The starting design is a 66-residue minibinder with two helices and a small β-sheet. Its target is an archaeal DUF302 domain-containing protein, and the model cannot settle on where the binder sits against it. Every structure here is computed, and every effect on binding comes from a calculation rather than an experiment.

Target sequence: MSTMVEFLRKKLNMEFDEAVARVTKIVAEEGFSVMLVKAINEIFRKKLNVEYPKYTTILACGAKFAKAALDVSKNVGMLFPCSFTVHENKGEVFVSHISIMKIASVIGLVPADAMKPVIEMTGKAVHRAWDRL

Starting design: DEERRYRFEVGGKPVEIKATGVPEDEARRFVRLFKAAVDPAKDPLEAAPAIKELIQLFLHEALRSN

Co-folded model of the target and the binder:
Amino acid sequence: MSTMVEFLRKKLNMEFDEAVARVTKIVAEEGFSVMLVKAINEIFRKKLNVEYPKYTTILACGAKFAKAALDVSKNVGMLFPCSFTVHENKGEVFVSHISIMKIASVIGLVPADAMKPVIEMTGKAVHRAWDRL
Amino acid sequence: DEERRYRFEVGGKPVEIKATGVPEDEARRFVRLFKAAVDPAKDPLEAAPAIKELIQLFLHEALRSN
């Protein structure tokens, strides 16, 4: 059982702004610090004068997770921070996430064995948040 | 939510991508691009920026256009 990278997506049965608020709240409660909530569609509207379906990225990093990962290898910081995205598609609202700690191990950026405790700790936090969404 | 598993090797080591709730065409495209980005002949430090861009691309599908 070596390395499994998870690409998670889930439909949320709520309005877009409510979904962003809920994801932000739950991720924060499960041990992450929310660093930025950015409406990418608003950037497109302001910079390019185009309307785009609602798409918000939530940048999150847990200080203890980050320190534990950086103690294994400073190179892991190249993948920081973790993100969750909330977007609309055909009137439905979705949240997505990909595990960067597992990816760091898979691509050889960090020693896989030393990274296992960090992967377990962060993976548990992500799944606790995911199950609440 | 539909779960799909994609198994392959990176430098002789088994790797699995588990995509849950992701349309098959998106998951297959991610896997194809991921495999290209993690070429075992490449320095991991060179692969990391490409992987970060891949992650952002699939989390921010719109950023791929134009």

Each step makes one or more mutations in the best design so far and is compared with it. Mutations always refer to the binder.

## Step 1: A48M/K52I/H60V

Problem. A48, K52 and H60 lie in the binder's second helix, with no dependable target contacts. What happens when all three become more hydrophobic?

Solution. The variant scores below the starting design and is dropped. Its placement remains uncertain, so neither a particular contact nor a single mutation can be blamed.

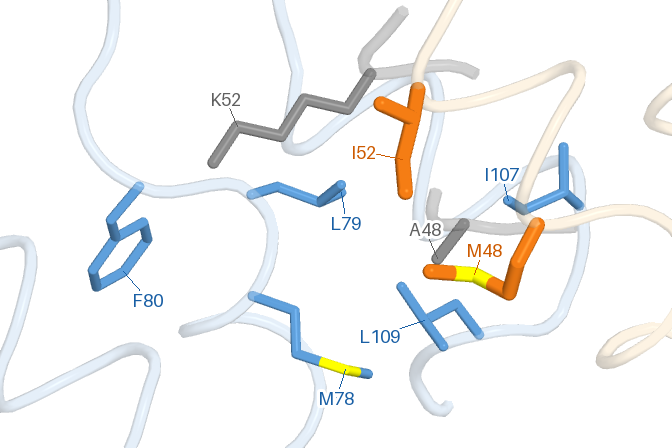
A48M and K52I near target M78, L79, F80, I107 and L109, with old side chains in gray, new ones in orange and target residues in blue. In every panel, a dashed line is a polar contact in that particular model; the text goes by what most predictions agree on, which may be fewer bonds.

## Step 2: I17Y/L59T

Problem. I17 is in the second strand and L59 in the second helix, neither with a known partner. How do a larger aromatic at 17 and a smaller polar residue at 59 fare?

Solution. The pair is predicted to be harmless, but gains nothing. The binding site stays undefined, and the starting design is retained.

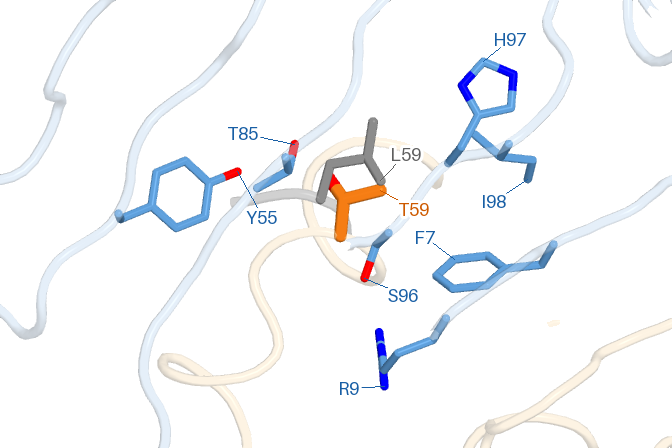
L59T with target residues including Y55, T85, S96 and I98.

## Step 3: F30W/P44Y

Problem. F30 belongs to the first helix and P44 begins the second, both without reliable contacts. What do two large aromatics do here?

Solution. They are predicted to be harmful together and are discarded. Tryptophan could crowd the fold, or losing proline could loosen the start of the helix, but without a credible complex these are guesses.

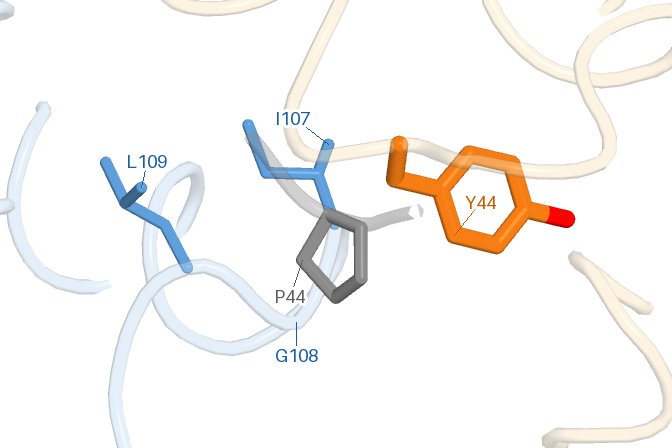
P44Y beside target I107, G108 and L109.

## Step 4: H60M

Problem. H60, at the end of the second helix, has no established partner. Does trading its polar ring for a flexible, nonpolar methionine matter?

Solution. The variant scores level with the starting design and is not kept. The binder still lacks a definite position.

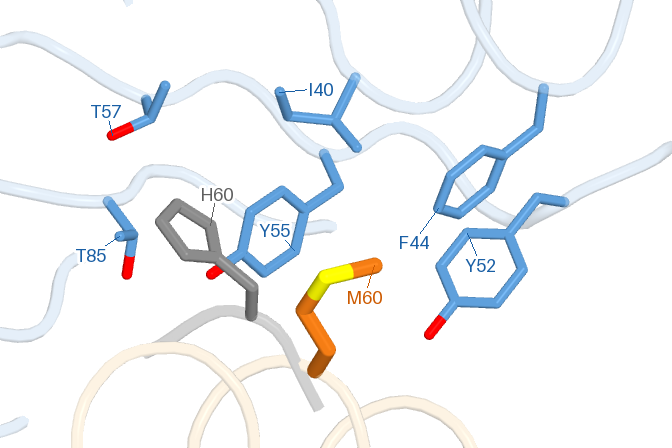
H60M with target residues including F44, Y52, Y55 and T57.

## Step 5: A62Q

Problem. A62 sits in the loop after the second helix, with no assignable contacts. What comes of adding glutamine's hydrogen-bonding amide?

Solution. Predicted binding is essentially unchanged, so alanine stays. No trustworthy interface appears in which the amide could find a partner.

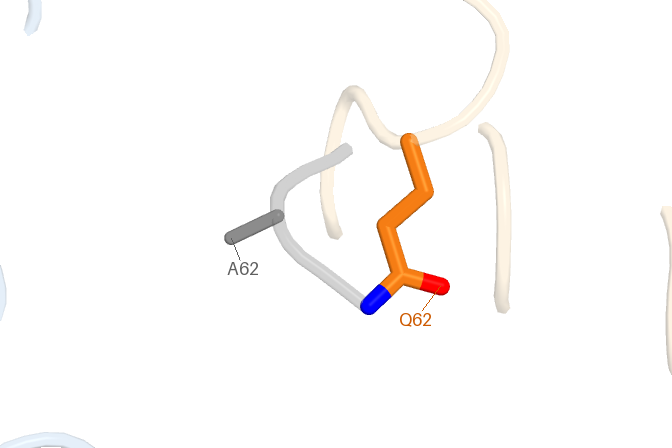
A62Q, with the old binder laid onto the new pose and no target residue close enough to draw.

## Step 6: D1K/L45I

Problem. Neither D1, at the N-terminus, nor L45, early in the second helix, has a defined contact. What follows from reversing the first residue's charge and moving the branch of the second closer to the backbone?

Solution. The combination is predicted to be harmless, with no benefit, and is set aside. How the two proteins meet remains unresolved.

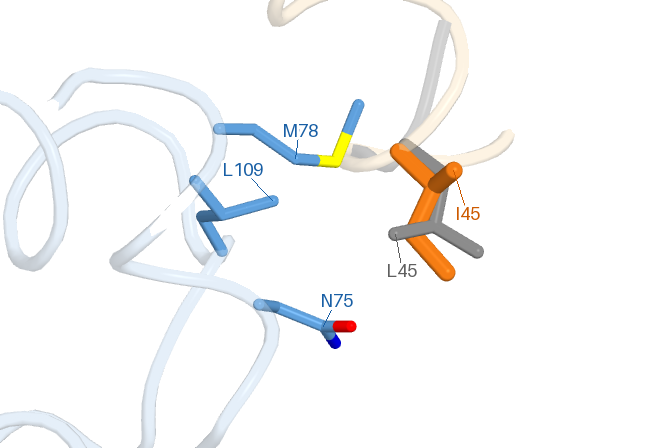
L45I among target N75, M78 and L109.

## Step 7: I17Q/F34L/A62L

Problem. This step makes strand residue I17 polar, shrinks F34 in the first helix and enlarges loop residue A62. None has a dependable target partner. How does the trio compare?

Solution. It scores below the starting design and is rejected. The docking is still uncertain. Less hydrophobic bulk at 17 and 34 might weaken the binder's core, though the three effects cannot be separated.

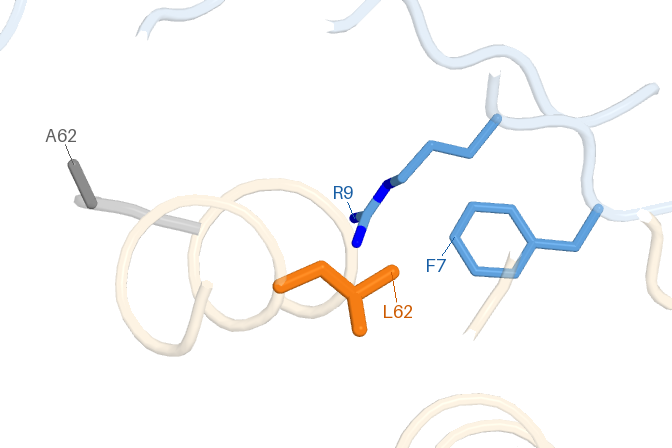
A62L with target F7 and R9, the old binder laid onto the new pose.

## Step 8: L45E

Problem. L45 has no reliable contact in the starting design. What is the effect of a negative charge at this helical position?

Solution. The mutation is predicted to be neutral and is not carried forward. With the binder still unplaced, this says little about whether a formed interface would tolerate glutamate.

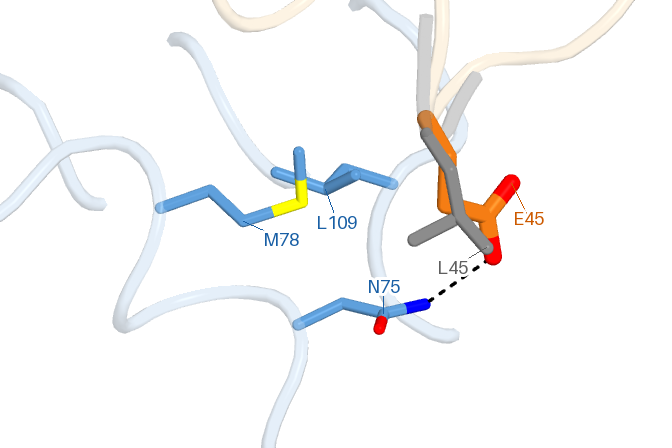
L45E with target N75, M78 and L109.

## Step 9: P44S/L59F/A62Q

Problem. Serine replaces proline at the start of the second helix, phenylalanine replaces leucine near its end, and glutamine enters the following loop. None of the old residues has known contacts. What is the result?

Solution. The set is predicted to be harmful and is dropped, again without a settled binding mode. A62Q alone was neutral, which casts suspicion on the other two mutations or on the combination.

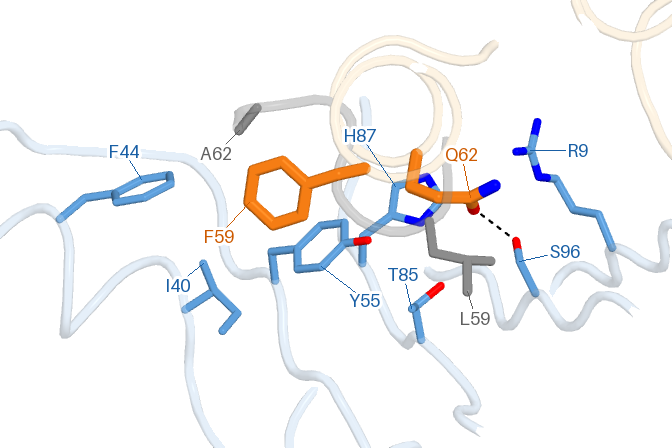
L59F and A62Q with target residues including R9, Y55, T85 and H87.

## Step 10: H60F

Problem. H60 still has no identifiable partner. How does a ring without polar atoms perform in its place?

Solution. Phenylalanine scores about the same as histidine, which is retained. Like methionine, it fails to give the binder a defined site.

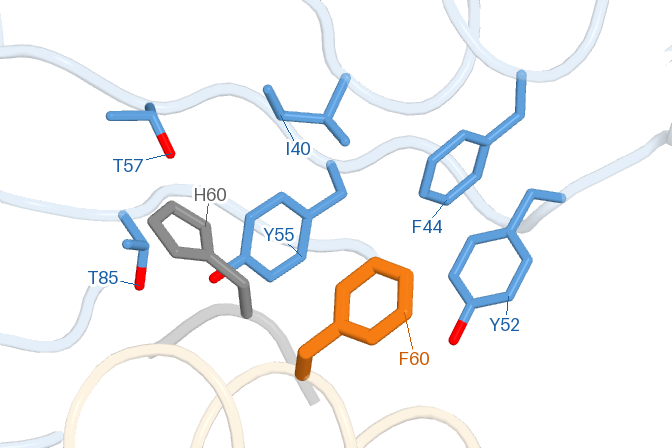
H60F with target residues including I40, F44, Y52 and Y55.

## Step 11: L59M/H60M

Problem. L59 and H60 are neighbors at the end of the second helix, with their contacts undetermined. What do two methionines do there?

Solution. They are predicted to be harmless but no better, and are not kept. Flexible side chains can adapt to a surface, yet these produce no convincing complex.

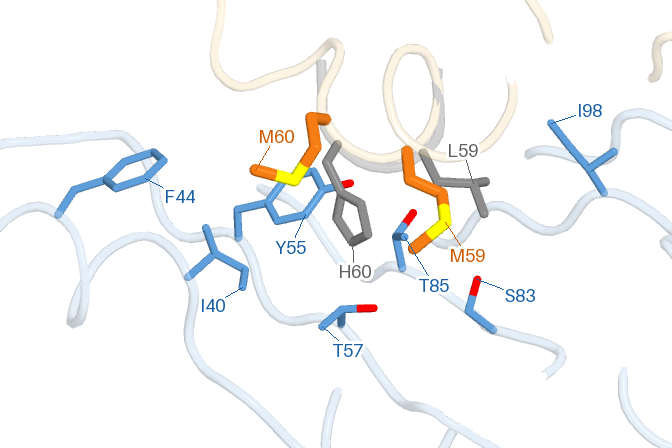
L59M and H60M with target residues including Y55, S83, T85 and I98.

## Step 12: D1E/L59R

Problem. Terminal D1 becomes a longer acid, and helical L59 becomes positively charged. Neither has an established contact to lose. Does predicted binding shift?

Solution. The variant scores alongside the starting design, which remains the best design so far. Its placement is too uncertain to show what surrounds the arginine.

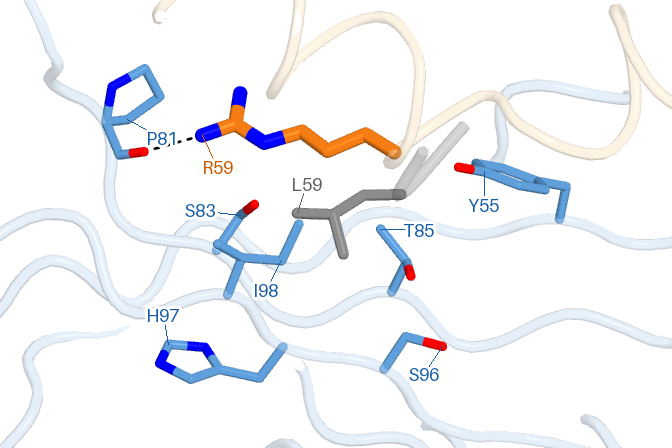
L59R with target residues including P81, S83, T85 and H97.

## Step 13: A50K

Problem. A50 lies within the second helix, with no known target contact. What happens when its methyl group gives way to a long, positively charged side chain?

Solution. A50K scores above the starting design and is carried forward. The binder now takes a defined position on the target, although K50 itself makes no lasting contact, so its contacts do not explain the gain. The effect may be indirect: lysine could stabilize the helix through the nearby binder residues E46 and E53, or disfavor competing placements.

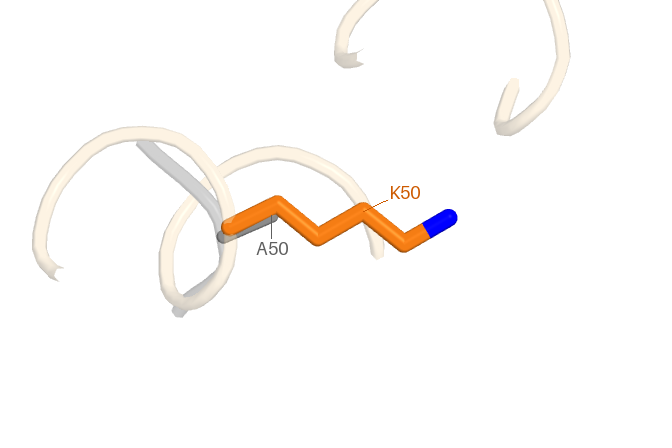
A50K, with no target residue close enough to draw.

## Step 14: K52R/N66G

Problem. In the A50K design, K52 in the second helix rests against target L79 and hydrogen-bonds to the backbone of target F80. C-terminal N66 only grazes target K90. How do arginine and glycine fare in their places?

Solution. The pair is predicted to be harmless, without improvement, and is not kept. R52 bonds to the backbone of target M78 instead and loses the L79 contact, while G66 has no regular partner. Binder F34 also reaches target I107, and binder L59 reaches target T85. One backbone hydrogen bond replaces another, which may explain the even result.

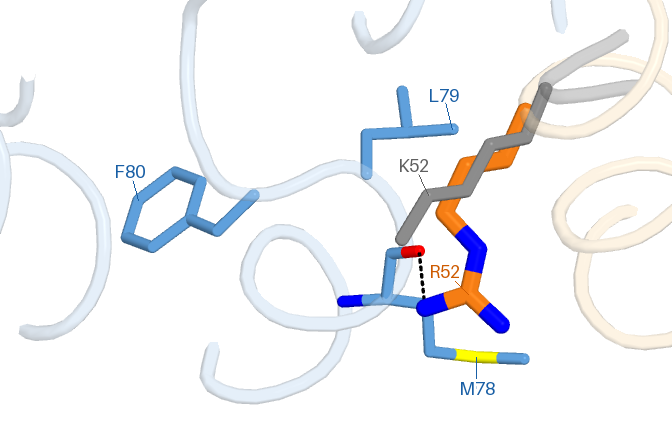
K52R beside target M78, L79 and F80.

## Step 15: F30L/L45I

Problem. F30 in the first helix touches F7 and I98 of the target, and L45 in the second lies against target N75. What follows from a smaller hydrophobic residue at 30 and a differently branched one at 45?

Solution. The variant scores far above the best design so far and replaces it. L30 keeps the F7 contact but gives up I98, while I45 moves onto the nonpolar side chain of target M78. Binder I17 now meets target F7, and binder F58 meets target S96. Binder V22, F34 and P44 lose their contacts with target F7, I103 and L109, respectively.

Removing the ring may let the binder settle differently around F7, and M78 is a plausible partner for isoleucine. Neither mutation is tested alone, however. L45I brought no gain alongside D1K in step 6, before the binder had a defined site.

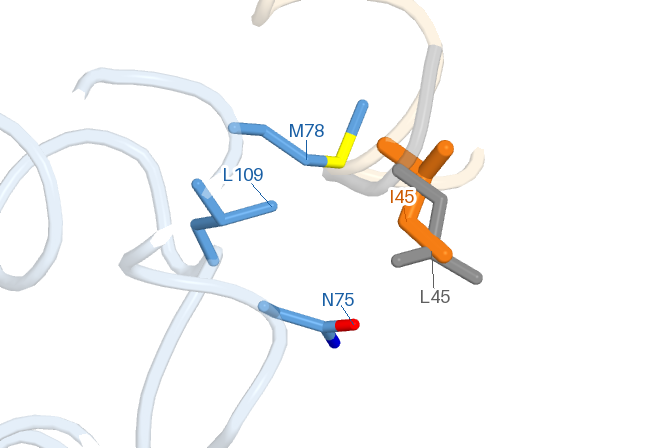
L45I with target N75, M78 and L109.

## Step 16: L59M/H60M/E61G

Problem. At the end of the second helix, L59 touches target S96, and H60 hydrogen-bonds to target Y52 and Y55 while leaning on the latter. Loop residue E61 hydrogen-bonds to target H87 and contacts both H87 and N89. What comes of two methionines and a glycine here?

Solution. The trio is predicted to be helpful and is adopted. M59 spreads across F84, T85, S96 and H97 of the target's sheet. M60 stays against Y55 without the hydrogen bonds, and G61 only brushes target R9 and H87. Binder I45 adds target N75 and L109, while binder F34 loses target V106 and binder F58 loses S96.

Broader packing may outweigh the lost hydrogen bonds, and glycine may help the chain turn. The same methionines were neutral in step 11, so any benefit from them appears to depend on E61G or on the mutations adopted since.

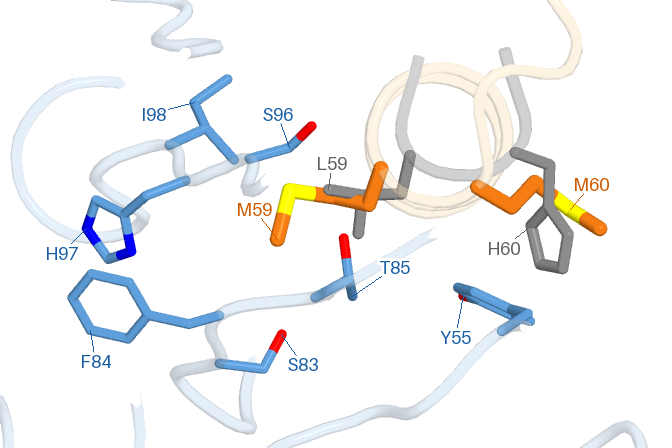
L59M and H60M against target Y55, S83, F84, T85, S96, H97 and I98.

## Step 17: T20I

Problem. T20, in the binder's second strand, forms backbone hydrogen bonds with target F7 and R9. What does a nonpolar, similarly β-branched isoleucine do there?

Solution. It scores level with the best design so far, so threonine stays. I20 preserves the backbone bonds and adds contact with target L8. Binder F34 regains target V106, while binder I45 loses target L109. The position probably contributes mainly through its backbone, which either residue supplies.

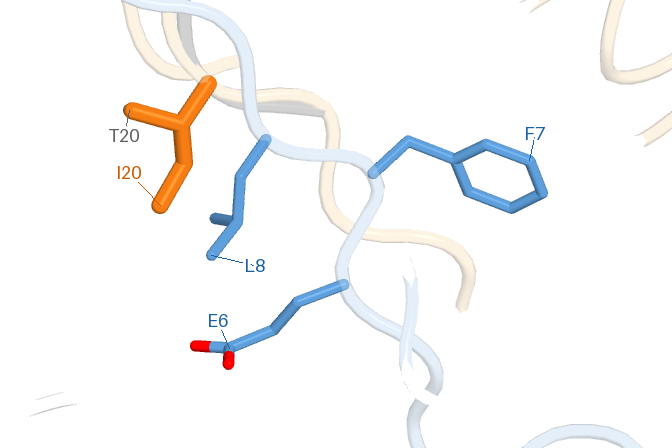
T20I beside target E6, F7 and L8.

## Step 18: T20I/L30F/A62Q

Problem. T20 pairs with the backbone of target F7 and R9, L30 touches target F7, and loop residue A62 has no consistent partner. What happens when isoleucine, the original phenylalanine and glutamine take these positions?

Solution. The variant scores far below the best design so far and is discarded, despite several new contacts. I20 keeps its backbone bonds and touches target L8, F30 recovers target I98, and Q62 hydrogen-bonds to target Y52. Binder V22 regains target F7, and binder F34 meets target I103 and V106, but binder I45 loses target N75 and L109.

L30F is the leading suspect, since T20I alone was neutral and the large gain in step 15 included the reverse mutation. The ring may shift the binder into a poorer fit. This is not isolated, because A62Q was tested alone only before the binder had a defined site.

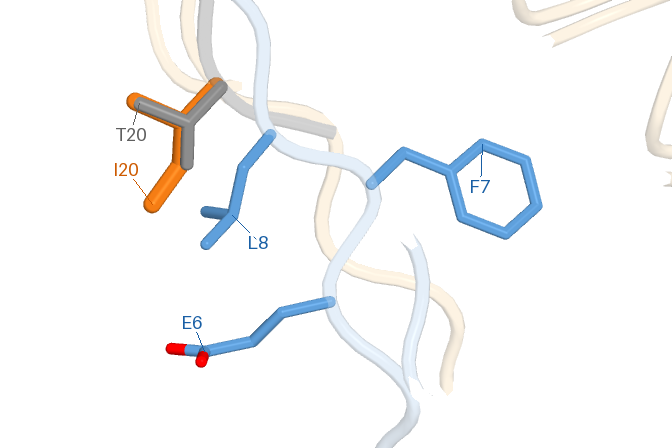
T20I with target E6, F7 and L8.

## What the target wants

The best design overall comes from step 16 and carries F30L/L45I/A50K/L59M/H60M/E61G. It scores far above the starting design and has a confidently predicted interface.

Final design: DEERRYRFEVGGKPVEIKATGVPEDEARRLVRLFKAAVDPAKDPIEAAPKIKELIQLFMMGALRSN

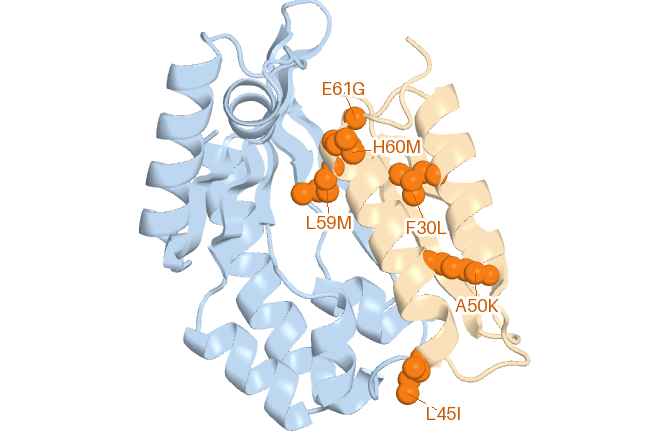
The final complex, with the target in pale blue, the binder in pale orange and the side chains that differ from the start as orange spheres.

The predictions favor a binder that extends the target's sheet. Binder E16, K18 and T20 pair through their backbones with target T3, V5, F7 and R9, so this edge calls for strand-compatible residues. Complementary charges accompany the pairing: binder K18 forms a salt bridge with target E6, and binder E26 with target R9. Binder R64 touches target N89 and F94 but lies near the like-charged R9, a possible liability that remains untested.

The modelled packing is largely hydrophobic. Binder I17, L30 and F58 surround target F7. Binder V15, F34, V38, I51 and I55 cover target I98, I103, V106 and I107, while binder I45 and A48 meet target M78 and L109. Binder K52 supplies a hydrogen-bond donor to the target's F80 backbone.

Among the variants tried, the predictions favor leucine at 30 together with isoleucine at 45, lysine at 50 despite its lack of contacts, and flexible methionines at 59 and 60, against the target's sheet and Y55, followed by glycine. They argue for caution with large aromatics at 30 and with replacing P44, although those losses all come from combined mutations. They also discourage adding contacts for their own sake, since a design can touch more of this target and still be predicted to bind much less well.